Reading a nanobody interface with a saposin B-type domain protein

The target was the saposin B-type domain-containing protein of Mesorhabditis belari, and the sequence shown may be just one domain of it. All structures and effects on binding here are a prediction model's plausible guesses, and none was measured.

Target sequence: MKLLVAAVATLAVVFAQTYRPVDPCQLCDYIINQALHHINRGFTEDQLQKELVSDCQSLQRAYGPDVVQNCIDGVNANIDTIYNDLKAGKHPQAVCYDLGQCSNPNDPTGTYPTHHPKFLRK

Starting nanobody: QVQLVESGGGLVQTGDSLRLSCAASGRTFSIYAVGWFRQAPGKERELVAAINGNGRRTYYADFAKGRFTISRDNAKNMLYLRMSSLKPEDTAVYYCAASRSFSGFPDRASYAYWGQGTQVTVSS

Computed backbone of the complex, before any changes:
């Protein structure tokens, strides 16, 4: 006795890109440390904005287009604050606190990782 | 590119508590700062509370401090607003919203993704 299961299972394989999750504090810390590096090399605000957009775009492969667009929108909306705060000597954790992405503006021993942004570099 | 659906609104009495929920769909919920806004008839939409992507930063409007608590569950893609000691002036449509950028946290202009709203009515 054969049980005929007529399963016309059309598996609609939806191509979903599997992107790495990202912590918003770690993402902000990466971008603002890039900004500090560029400022220390003598970039003007306009040069900084263009370069930070490029830094955001480098995240595409690992984190996907939504993270990239969120990053670009954040840079473009806040470039004046980012540039001026870093020029005034505010360190990246404090800038990211002001941007609402990190929880401790004075973190030499705080709650978010001090580890290198190297995990974002590829 | 996140879709948001609110629930939990209704008619309650002065002094009651109510919990609003917002179900999010789409990828990467944890990158978005999210918040609750409200709009009473004839008034502009105003921020009630917001929470950053990892849940470690919160902001409250002055009228909400001490009475409302925002929270999120990234594993379930959920945003919550616990409202206590409700007053008739809390009567409004409440909206769940997500920010387009990683900044502009309390600024209404930063929010690009909106739910359709849930009505909260507080009777005297």
């Amino acid at each position: 006795m054969k049980l005929l299961v007529a399963a016309v299972a059309t598996l609609a394989v939806v191509f979903a890109q599997t992107y790495r999750p990202v912590d918003p504090c770690q993402l902000c810390d990466y971008i603002i440390n890039q900004a500090l590096h560029h400022i220390n090399r003598g970039f003007t605000e306009d040069q900084l904005q263009k370069e930070l957009v490029s830094d955001c775009q480098s995240l595409q492969r690992a984190y996907g287009p939504d993270v990239v667009q969120n990053c670009i929108d954040g840079v473009n909306a806040n470039i004046d604050t980012i540039y001026n705060d870093l020029k005034a000597g505010k360190h990246p954790q404090a800038v990211c606190y002001d941007l609402g992405q990190c929880s401790n503006p004075n973190d030499p021993t705080g709650t978010y990782p001090t580890h290198h942004p190297k995990f974002l570099r590829k | 590119q996140v879709q948001l659906v609110e629930s939990g609104g209704g008619l309650v009495q002065t002094g009651d508590s109510l919990r609003l929920s917002c179900a999010a769909s789409g990828r990467t919920f944890s990158i978005y700062a999210v918040g609750w806004f409200r709009q009473a008839p004839g008034k502009e939409r105003e921020l009630v509370a917001a929470i950053n992507g990892n849940g470690r930063r919160t902001y409250y409007a002055d009228f909400a401090k001490g009475r409302f608590t925002i929270s999120r569950d990234n594993a379930k893609n959920m945003l919550y607003l616990r409202m206590s000691s409700l007053k008739p002036e809390d009567t409004a449509v409440y909206y769940c919203a997500a920010s387009r950028s990683f900044s502009g946290f309390p600024d209404r202009a930063s929010y690009a993704y909106w739910g359709q709203g849930t009505q909260v009515t507080v009777s005297s």

Residues are numbered sequentially along each chain. The nanobody sat across the target's helices and neighbouring loops. In its CDR3, Phe102 lay against target Cys28, Cys71, Gly74 and Gln101, while Phe105 rested on target Gly100. Binder Arg100 and Ser101 touched target Asp73, and the Arg100 backbone hydrogen-bonded to target Asn70. In CDR1, Ile31 met target Val22 and Asn70.

CDR2 made more polar contacts. Its Asn52 hydrogen-bonded to the backbone of target Gln101, its Asn54 to target Asp23, and its Arg57 to the backbone of target Tyr97 and Cys102. Each variant was compared with the parent sequence, meaning the best design at that point.

1. The substitution p.Asn54Asp in CDR2 was predicted to diminish binding greatly. Binder Asn54 had hydrogen-bonded to target Asp23 and leaned on target Pro24, but the variant could not be placed reliably. Aspartate keeps the shape of asparagine while trading a hydrogen-bond donor for a negative charge, so repulsion from Asp23 was a likely cause.

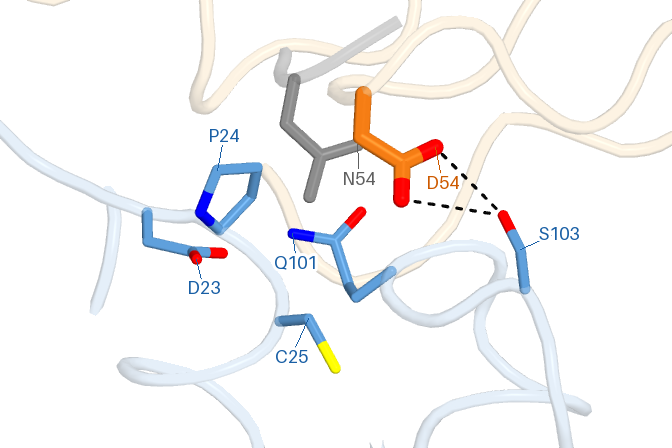
The p.Asn54Asp site, with the old side chain in gray, the new one in orange, and target residues including Asp23 and Pro24 in blue. Only one of the repeated predictions is pictured each time, with dashes for its possible hydrogen bonds; only those that persist from model to model count as bonds in the text.

2. A variant combining p.Ile31Phe in CDR1 with p.Phe102Arg in CDR3 was predicted to bind far more weakly. No dependable bound arrangement emerged. Binder Phe102 had occupied a largely nonpolar patch around target Cys28 and Cys71, where a charge would probably be costly. A ring at binder position 31 might also have crowded target Val22 and Asn70, and the effects could not be separated.

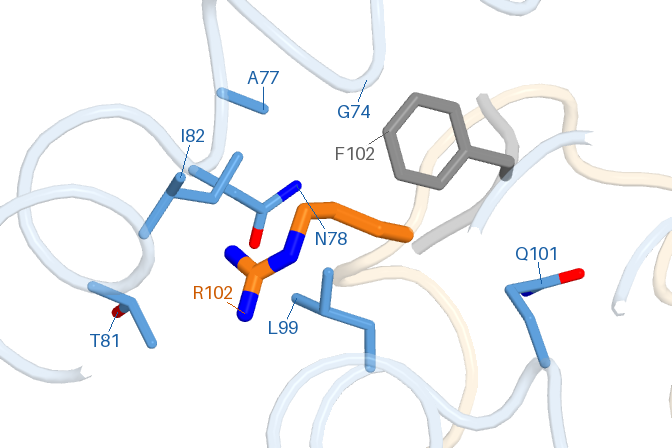
The p.Phe102Arg substitution, overlaid on the earlier design's pose, with target Gly74, Asn78, Ile82 and Leu99.

3. With p.Gly53Glu in CDR2, the modelled interface deteriorated sharply. Binder Gly53 had only grazed target Pro24, and the variant's position was uncertain. Glycine fits tight spaces and permits unusual backbone angles, so it can matter even where it makes little contact.

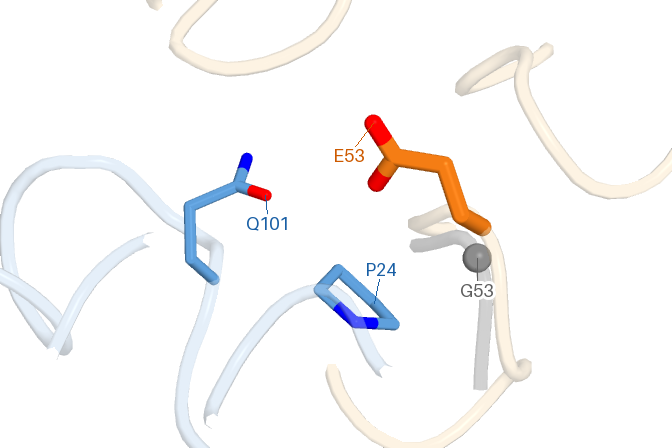
The p.Gly53Glu site with target Pro24 and Gln101.

4. In CDR3, p.Gly104Asp was predicted to diminish binding severely. Binder Gly104 had lain at the edge of contact with target Asn78 and Leu99, and the variant found no convincing fit. A carboxylate near that leucine may have lost contact with water without gaining a compensating partner.

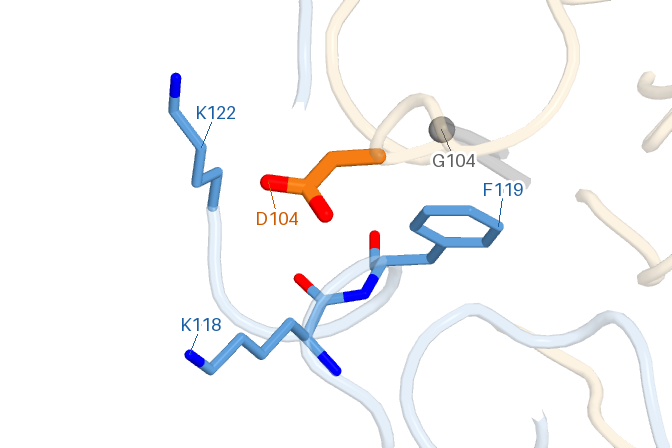
The p.Gly104Asp site with target Lys118, Phe119 and Lys122.

5. The CDR3 substitution p.Ser103Phe left predicted binding about the same. Binder Ser103 had brushed target Asn78, Leu99 and Gln101, whereas the ring pressed against target Cys28, Gly74, Asn78, Ile82 and Leu99. The nanobody shifted, and its Phe102 exchanged target Gly74 for Leu27. The rearrangement may have offset the added packing, and the parent sequence was kept.

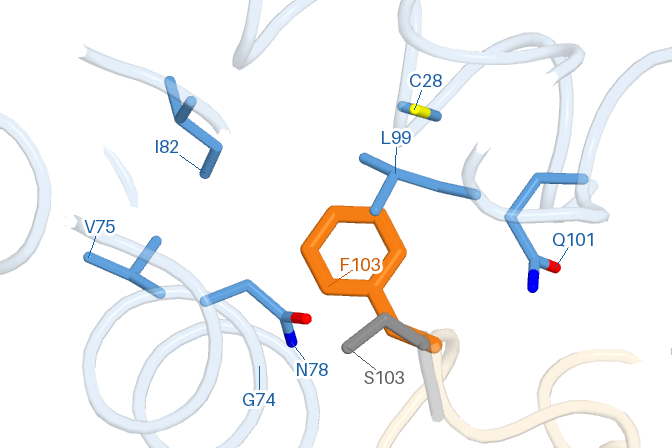
The p.Ser103Phe site with target Cys28, Asn78, Ile82 and Leu99.

6. With p.Gly104Tyr, the modelled interface neither improved nor deteriorated appreciably. Unlike glycine, the tyrosine lay along target Asp98, Leu99 and Gly100, and its backbone hydrogen-bonded to that of Leu99. There was apparently room here, suggesting that aspartate had suffered from charge more than size. The new contacts brought no clear gain, and the substitution was not retained.

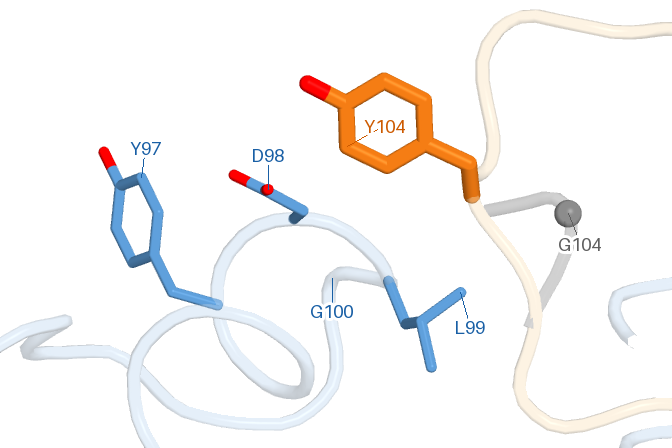
The p.Gly104Tyr site with target Tyr97, Asp98, Leu99 and Gly100.

7. The p.Gly53Lys variant was predicted to bind much more weakly. Replacing the glycine beside target Pro24 again left the nanobody without a reliable placement. Since opposite charges fared alike, the CDR2 loop probably needed glycine's small size or backbone freedom.

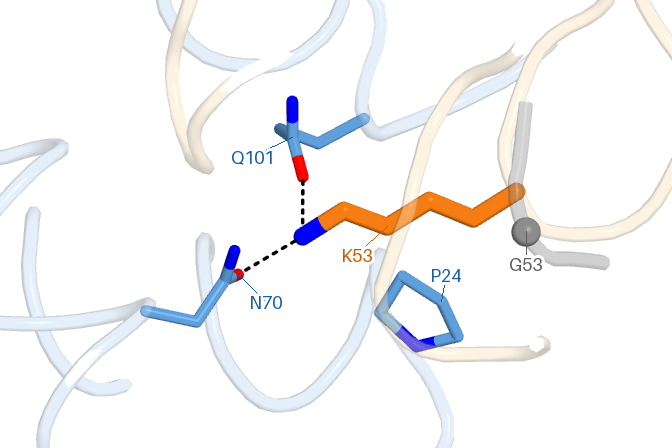
The p.Gly53Lys site with target Pro24, Asn70 and Gln101.

8. Together, p.Arg27Leu in CDR1 and p.Asn52Lys in CDR2 were predicted to diminish binding greatly. Binder Arg27 had scarcely reached target Gln17 and Tyr19, while binder Asn52 had bonded to the backbone of target Gln101. The variant gave no trustworthy complex. A long lysine might not reproduce that short polar link, but neither substitution was tested alone.

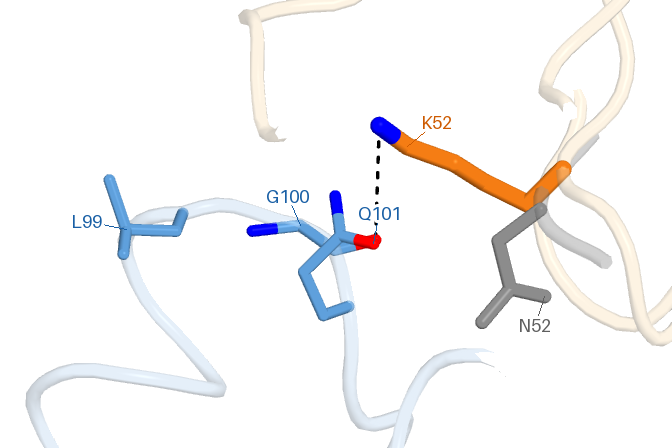
The p.Asn52Lys site with target Leu99, Gly100 and Gln101.

9. Carrying p.Ser103Arg, the nanobody was predicted to bind more weakly. The serine's light contacts with target Asn78, Leu99 and Gln101 gave way to an uncertain arrangement. Because phenylalanine had been tolerated here, charge near a partly nonpolar surface seemed a likelier problem than bulk alone.

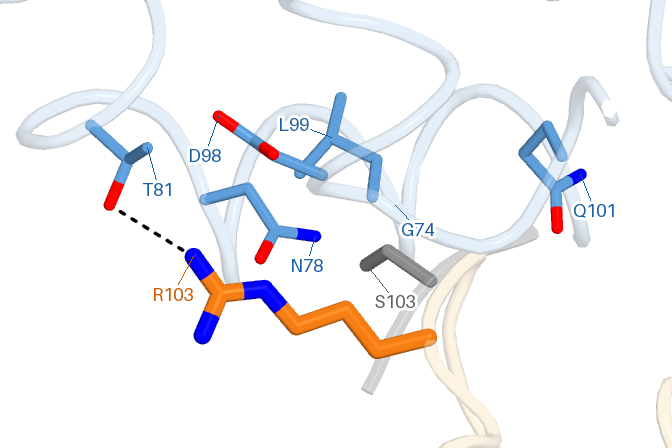
The p.Ser103Arg site with target Asn78, Asp98, Leu99 and Gln101.

10. At the same position, p.Ser103Gly was predicted to boost binding. Where serine had made only glancing contact, the glycine backbone hydrogen-bonded to the backbone of target Leu99. Elsewhere, binder Thr28 gained contact with target Val67, and binder Ser30 bonded to the backbone of target Val22. Removing the side chain probably let CDR3 settle closer. This variant became the parent sequence.

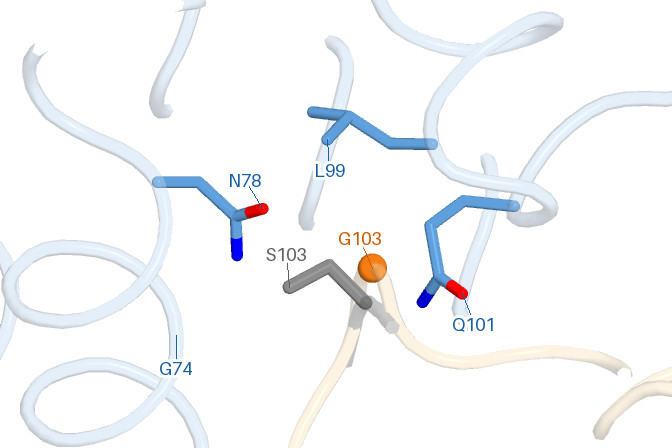
The p.Ser103Gly site with target Gly74, Asn78, Leu99 and Gln101.

11. After p.Arg100Leu in CDR3, the modelled interface deteriorated greatly. Leucine touched target Asp73 and Gly74 but lacked the arginine's backbone hydrogen bond to target Asn70. Binder Phe102 gained packing against target Cys28 and Ile31, yet the recent contacts of binder Thr28 and Ser30 disappeared, and binder Arg57 left target Ser103. Arginine may have suited the acidic neighbourhood and helped position the loops.

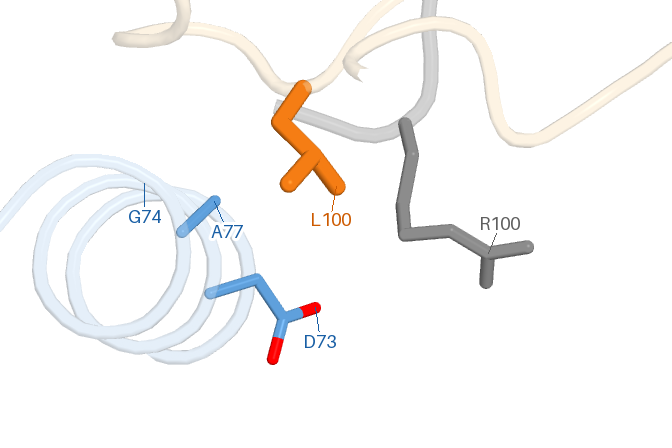
The p.Arg100Leu site with target Asp73, Gly74 and Ala77.

12. The CDR3 variant p.Ser101Leu was predicted to bind more weakly. Serine had touched target Asn70 and Asp73. Leucine reached target Leu27, Asn70 and Cys71, and its backbone bonded to target Asn70 and Gln101. Although binder Phe102 also gained packing, binder Ser30 and Arg100 lost their hydrogen bonds, and binder Asn54 left target Pro24. In this parent sequence, those losses apparently outweighed the gains.

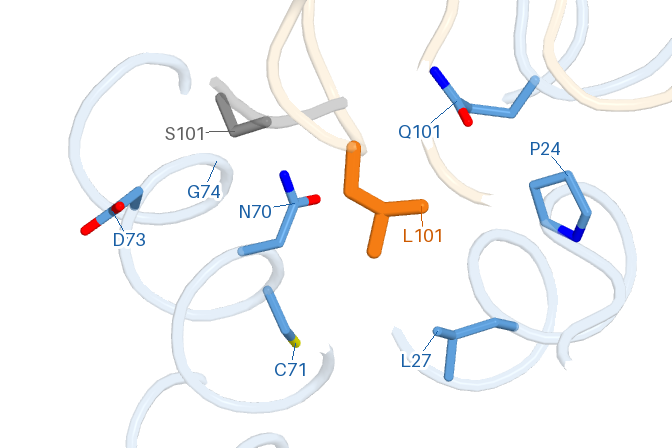
The p.Ser101Leu site with target Leu27, Asn70, Cys71 and Asp73.

13. Adding a hydroxyl in CDR3 through p.Phe105Tyr was predicted to diminish binding. Both rings rested on target Gly100, so the contacts did not explain the difference.

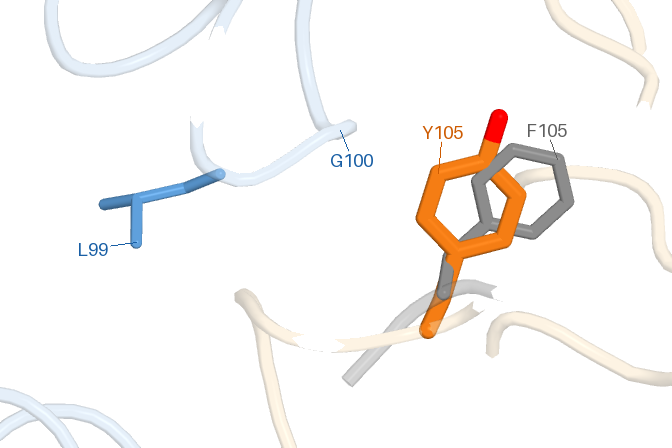
The p.Phe105Tyr site with target Leu99 and Gly100.

14. With p.Phe102Tyr, the nanobody was predicted to bind far more weakly. Tyrosine kept the phenylalanine's contacts with target Gly74 and Gln101 but lost those with target Cys71, Val75 and Leu99, along with its backbone hydrogen bond to target Asn78. A buried hydroxyl needs a polar partner, which this pocket probably could not offer in the right place.

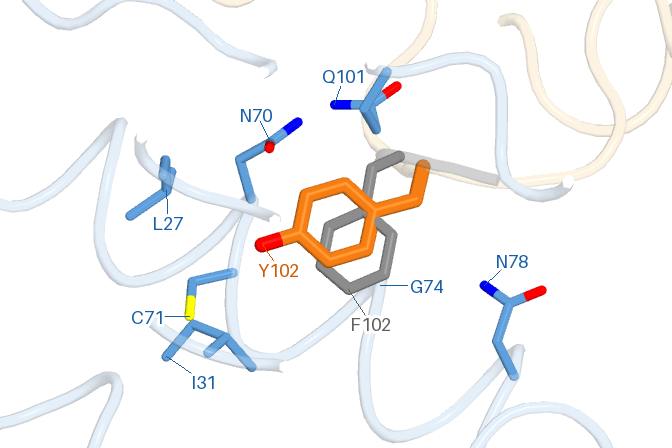
The p.Phe102Tyr site with target Cys71, Gly74, Asn78 and Gln101.

15. When p.Tyr32Asn in CDR1 was paired with p.Arg56Gly in CDR2, the modelled interface improved. Binder Tyr32 had skimmed target Asp66 and Asn70, whereas the shorter asparagine hydrogen-bonded to Asn70. Binder Arg56 had hardly met target Ser103 and Pro113, and glycine made no lasting contact. Binder Arg27 gained a salt bridge with target Asp66 and bonds to the backbone of target Arg20 and Tyr63. Meanwhile, binder Asn54 lost its bond to target Asp23, and binder Arg57 left target Ser103. Neither substitution could be credited alone, and both entered the parent sequence.

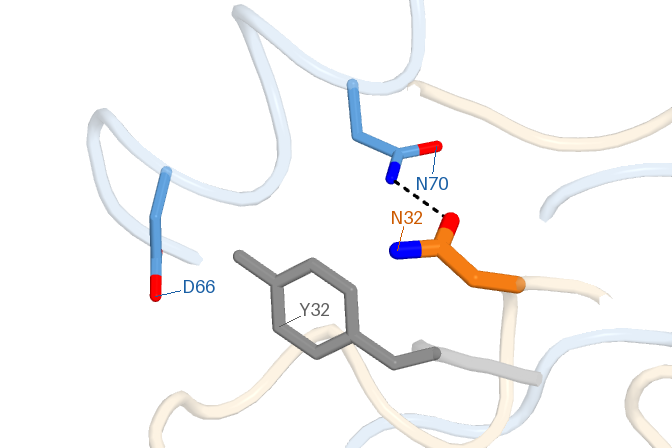
The p.Tyr32Asn site with target Asp66 and Asn70.

16. The CDR1 substitution p.Ile31Gly was predicted to diminish binding sharply. Glycine preserved the backbone hydrogen bond to target Gln101 but gave up the isoleucine's packing against target Val22, Pro24 and Asn70. Binder Arg27 also lost its new links. The branched side chain seemed both to cover a nonpolar patch and to brace CDR1.

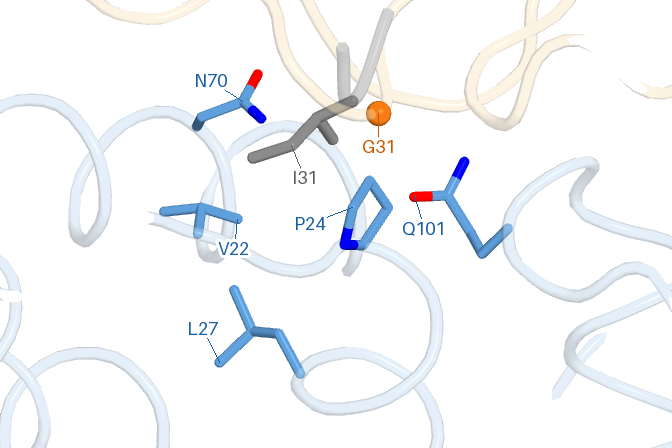
The p.Ile31Gly site with target Val22, Pro24, Asn70 and Gln101.

17. Made from the current parent sequence, a p.Ser101Leu variant was predicted to bind more tightly. Serine had touched target Asn70 and Asp73 and bonded to the backbone of target Gly74. Leucine lay against target Asn70 and Gln101, its backbone bonding to target Asn78. The nanobody shifted, and its Arg27 lost the links to target Arg20, Tyr63 and Asp66. In exchange, binder Asn52 bonded to target Ser103, while binder Arg57 touched that serine and bonded to the backbone of target Cys102. The substitutions at binder positions 32 and 56 had apparently changed how leucine was accommodated, and it was carried forward.

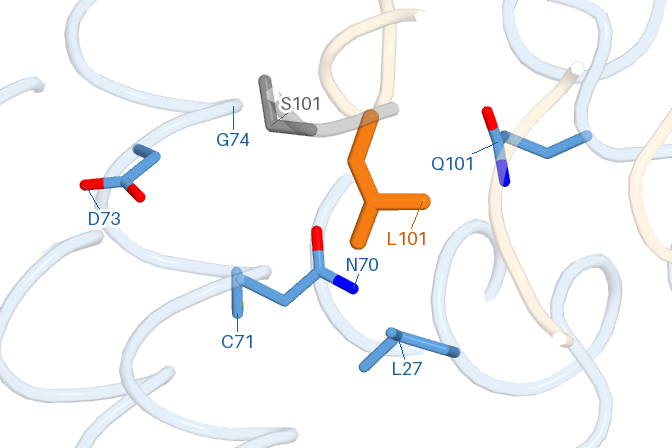
The p.Ser101Leu site with target Asn70, Asp73, Gly74 and Gln101.

18. When p.Phe102Tyr was introduced into this parent sequence, the modelled interface deteriorated severely. Most packing survived, with target Ile82 replacing target Ile31, but the residue's backbone hydrogen bonds to target Asn78 and Gln101 vanished. Both tyrosine variants thus lost the Asn78 bond, suggesting that accommodating the hydroxyl displaced the binder's backbone.

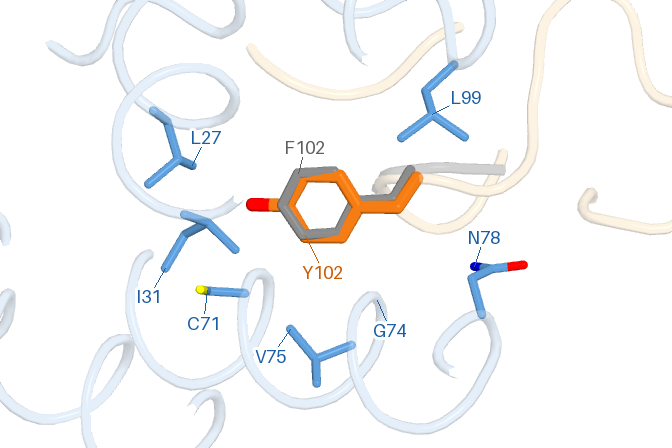
The p.Phe102Tyr site with target Ile31, Val75, Asn78 and Leu99.

The best design was variant 17, carrying p.Tyr32Asn, p.Arg56Gly, p.Ser101Leu and p.Ser103Gly. It was predicted to bind far more tightly than the starting nanobody, and its interface was modelled with confidence.

Final sequence: QVQLVESGGGLVQTGDSLRLSCAASGRTFSINAVGWFRQAPGKERELVAAINGNGGRTYYADFAKGRFTISRDNAKNMLYLRMSSLKPEDTAVYYCAASRLFGGFPDRASYAYWGQGTQVTVSS

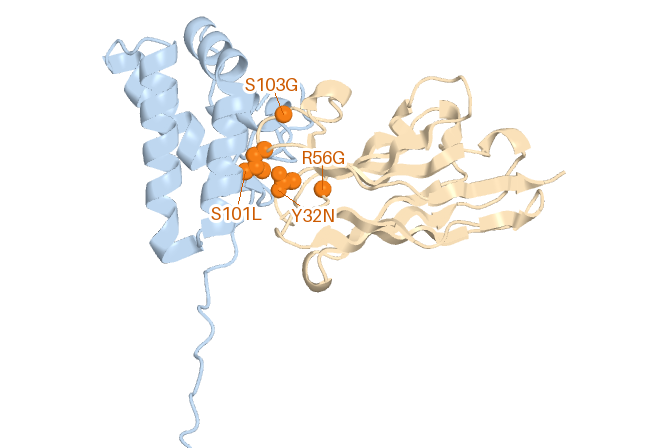
The whole final complex, with the target in pale blue, the binder in pale orange, and side chains that differ from the start as orange spheres.

For this target, the predictions favored nonpolar anchors surrounded by hydrogen bonds, many involving backbone atoms. Binder Phe102 filled the pocket lined by target Cys28, Ile31, Gly74, Val75 and Leu99, while binder Ile31 covered target Val22 and Pro24. Around them, binder Asn32 bonded to target Asn70, binder Asn52, Asn54 and Arg57 held the target stretch from Tyr97 to Ser103, and binder Arg27 and Tyr113 engaged target Asp73.

The models also preferred glycine at binder positions 53 and 103, arginine at 100 and phenylalanine at 105, while position 104 accepted glycine or tyrosine. They disfavored charged residues at binder positions 53 and 103, aspartate at 54 or 104, a hydroxyl on the ring at 102 or 105, and removal of the side chain at 31. Leucine at binder position 101 was favored only once Asn32 and Gly56 were present, so its predicted value depended on the surrounding loops.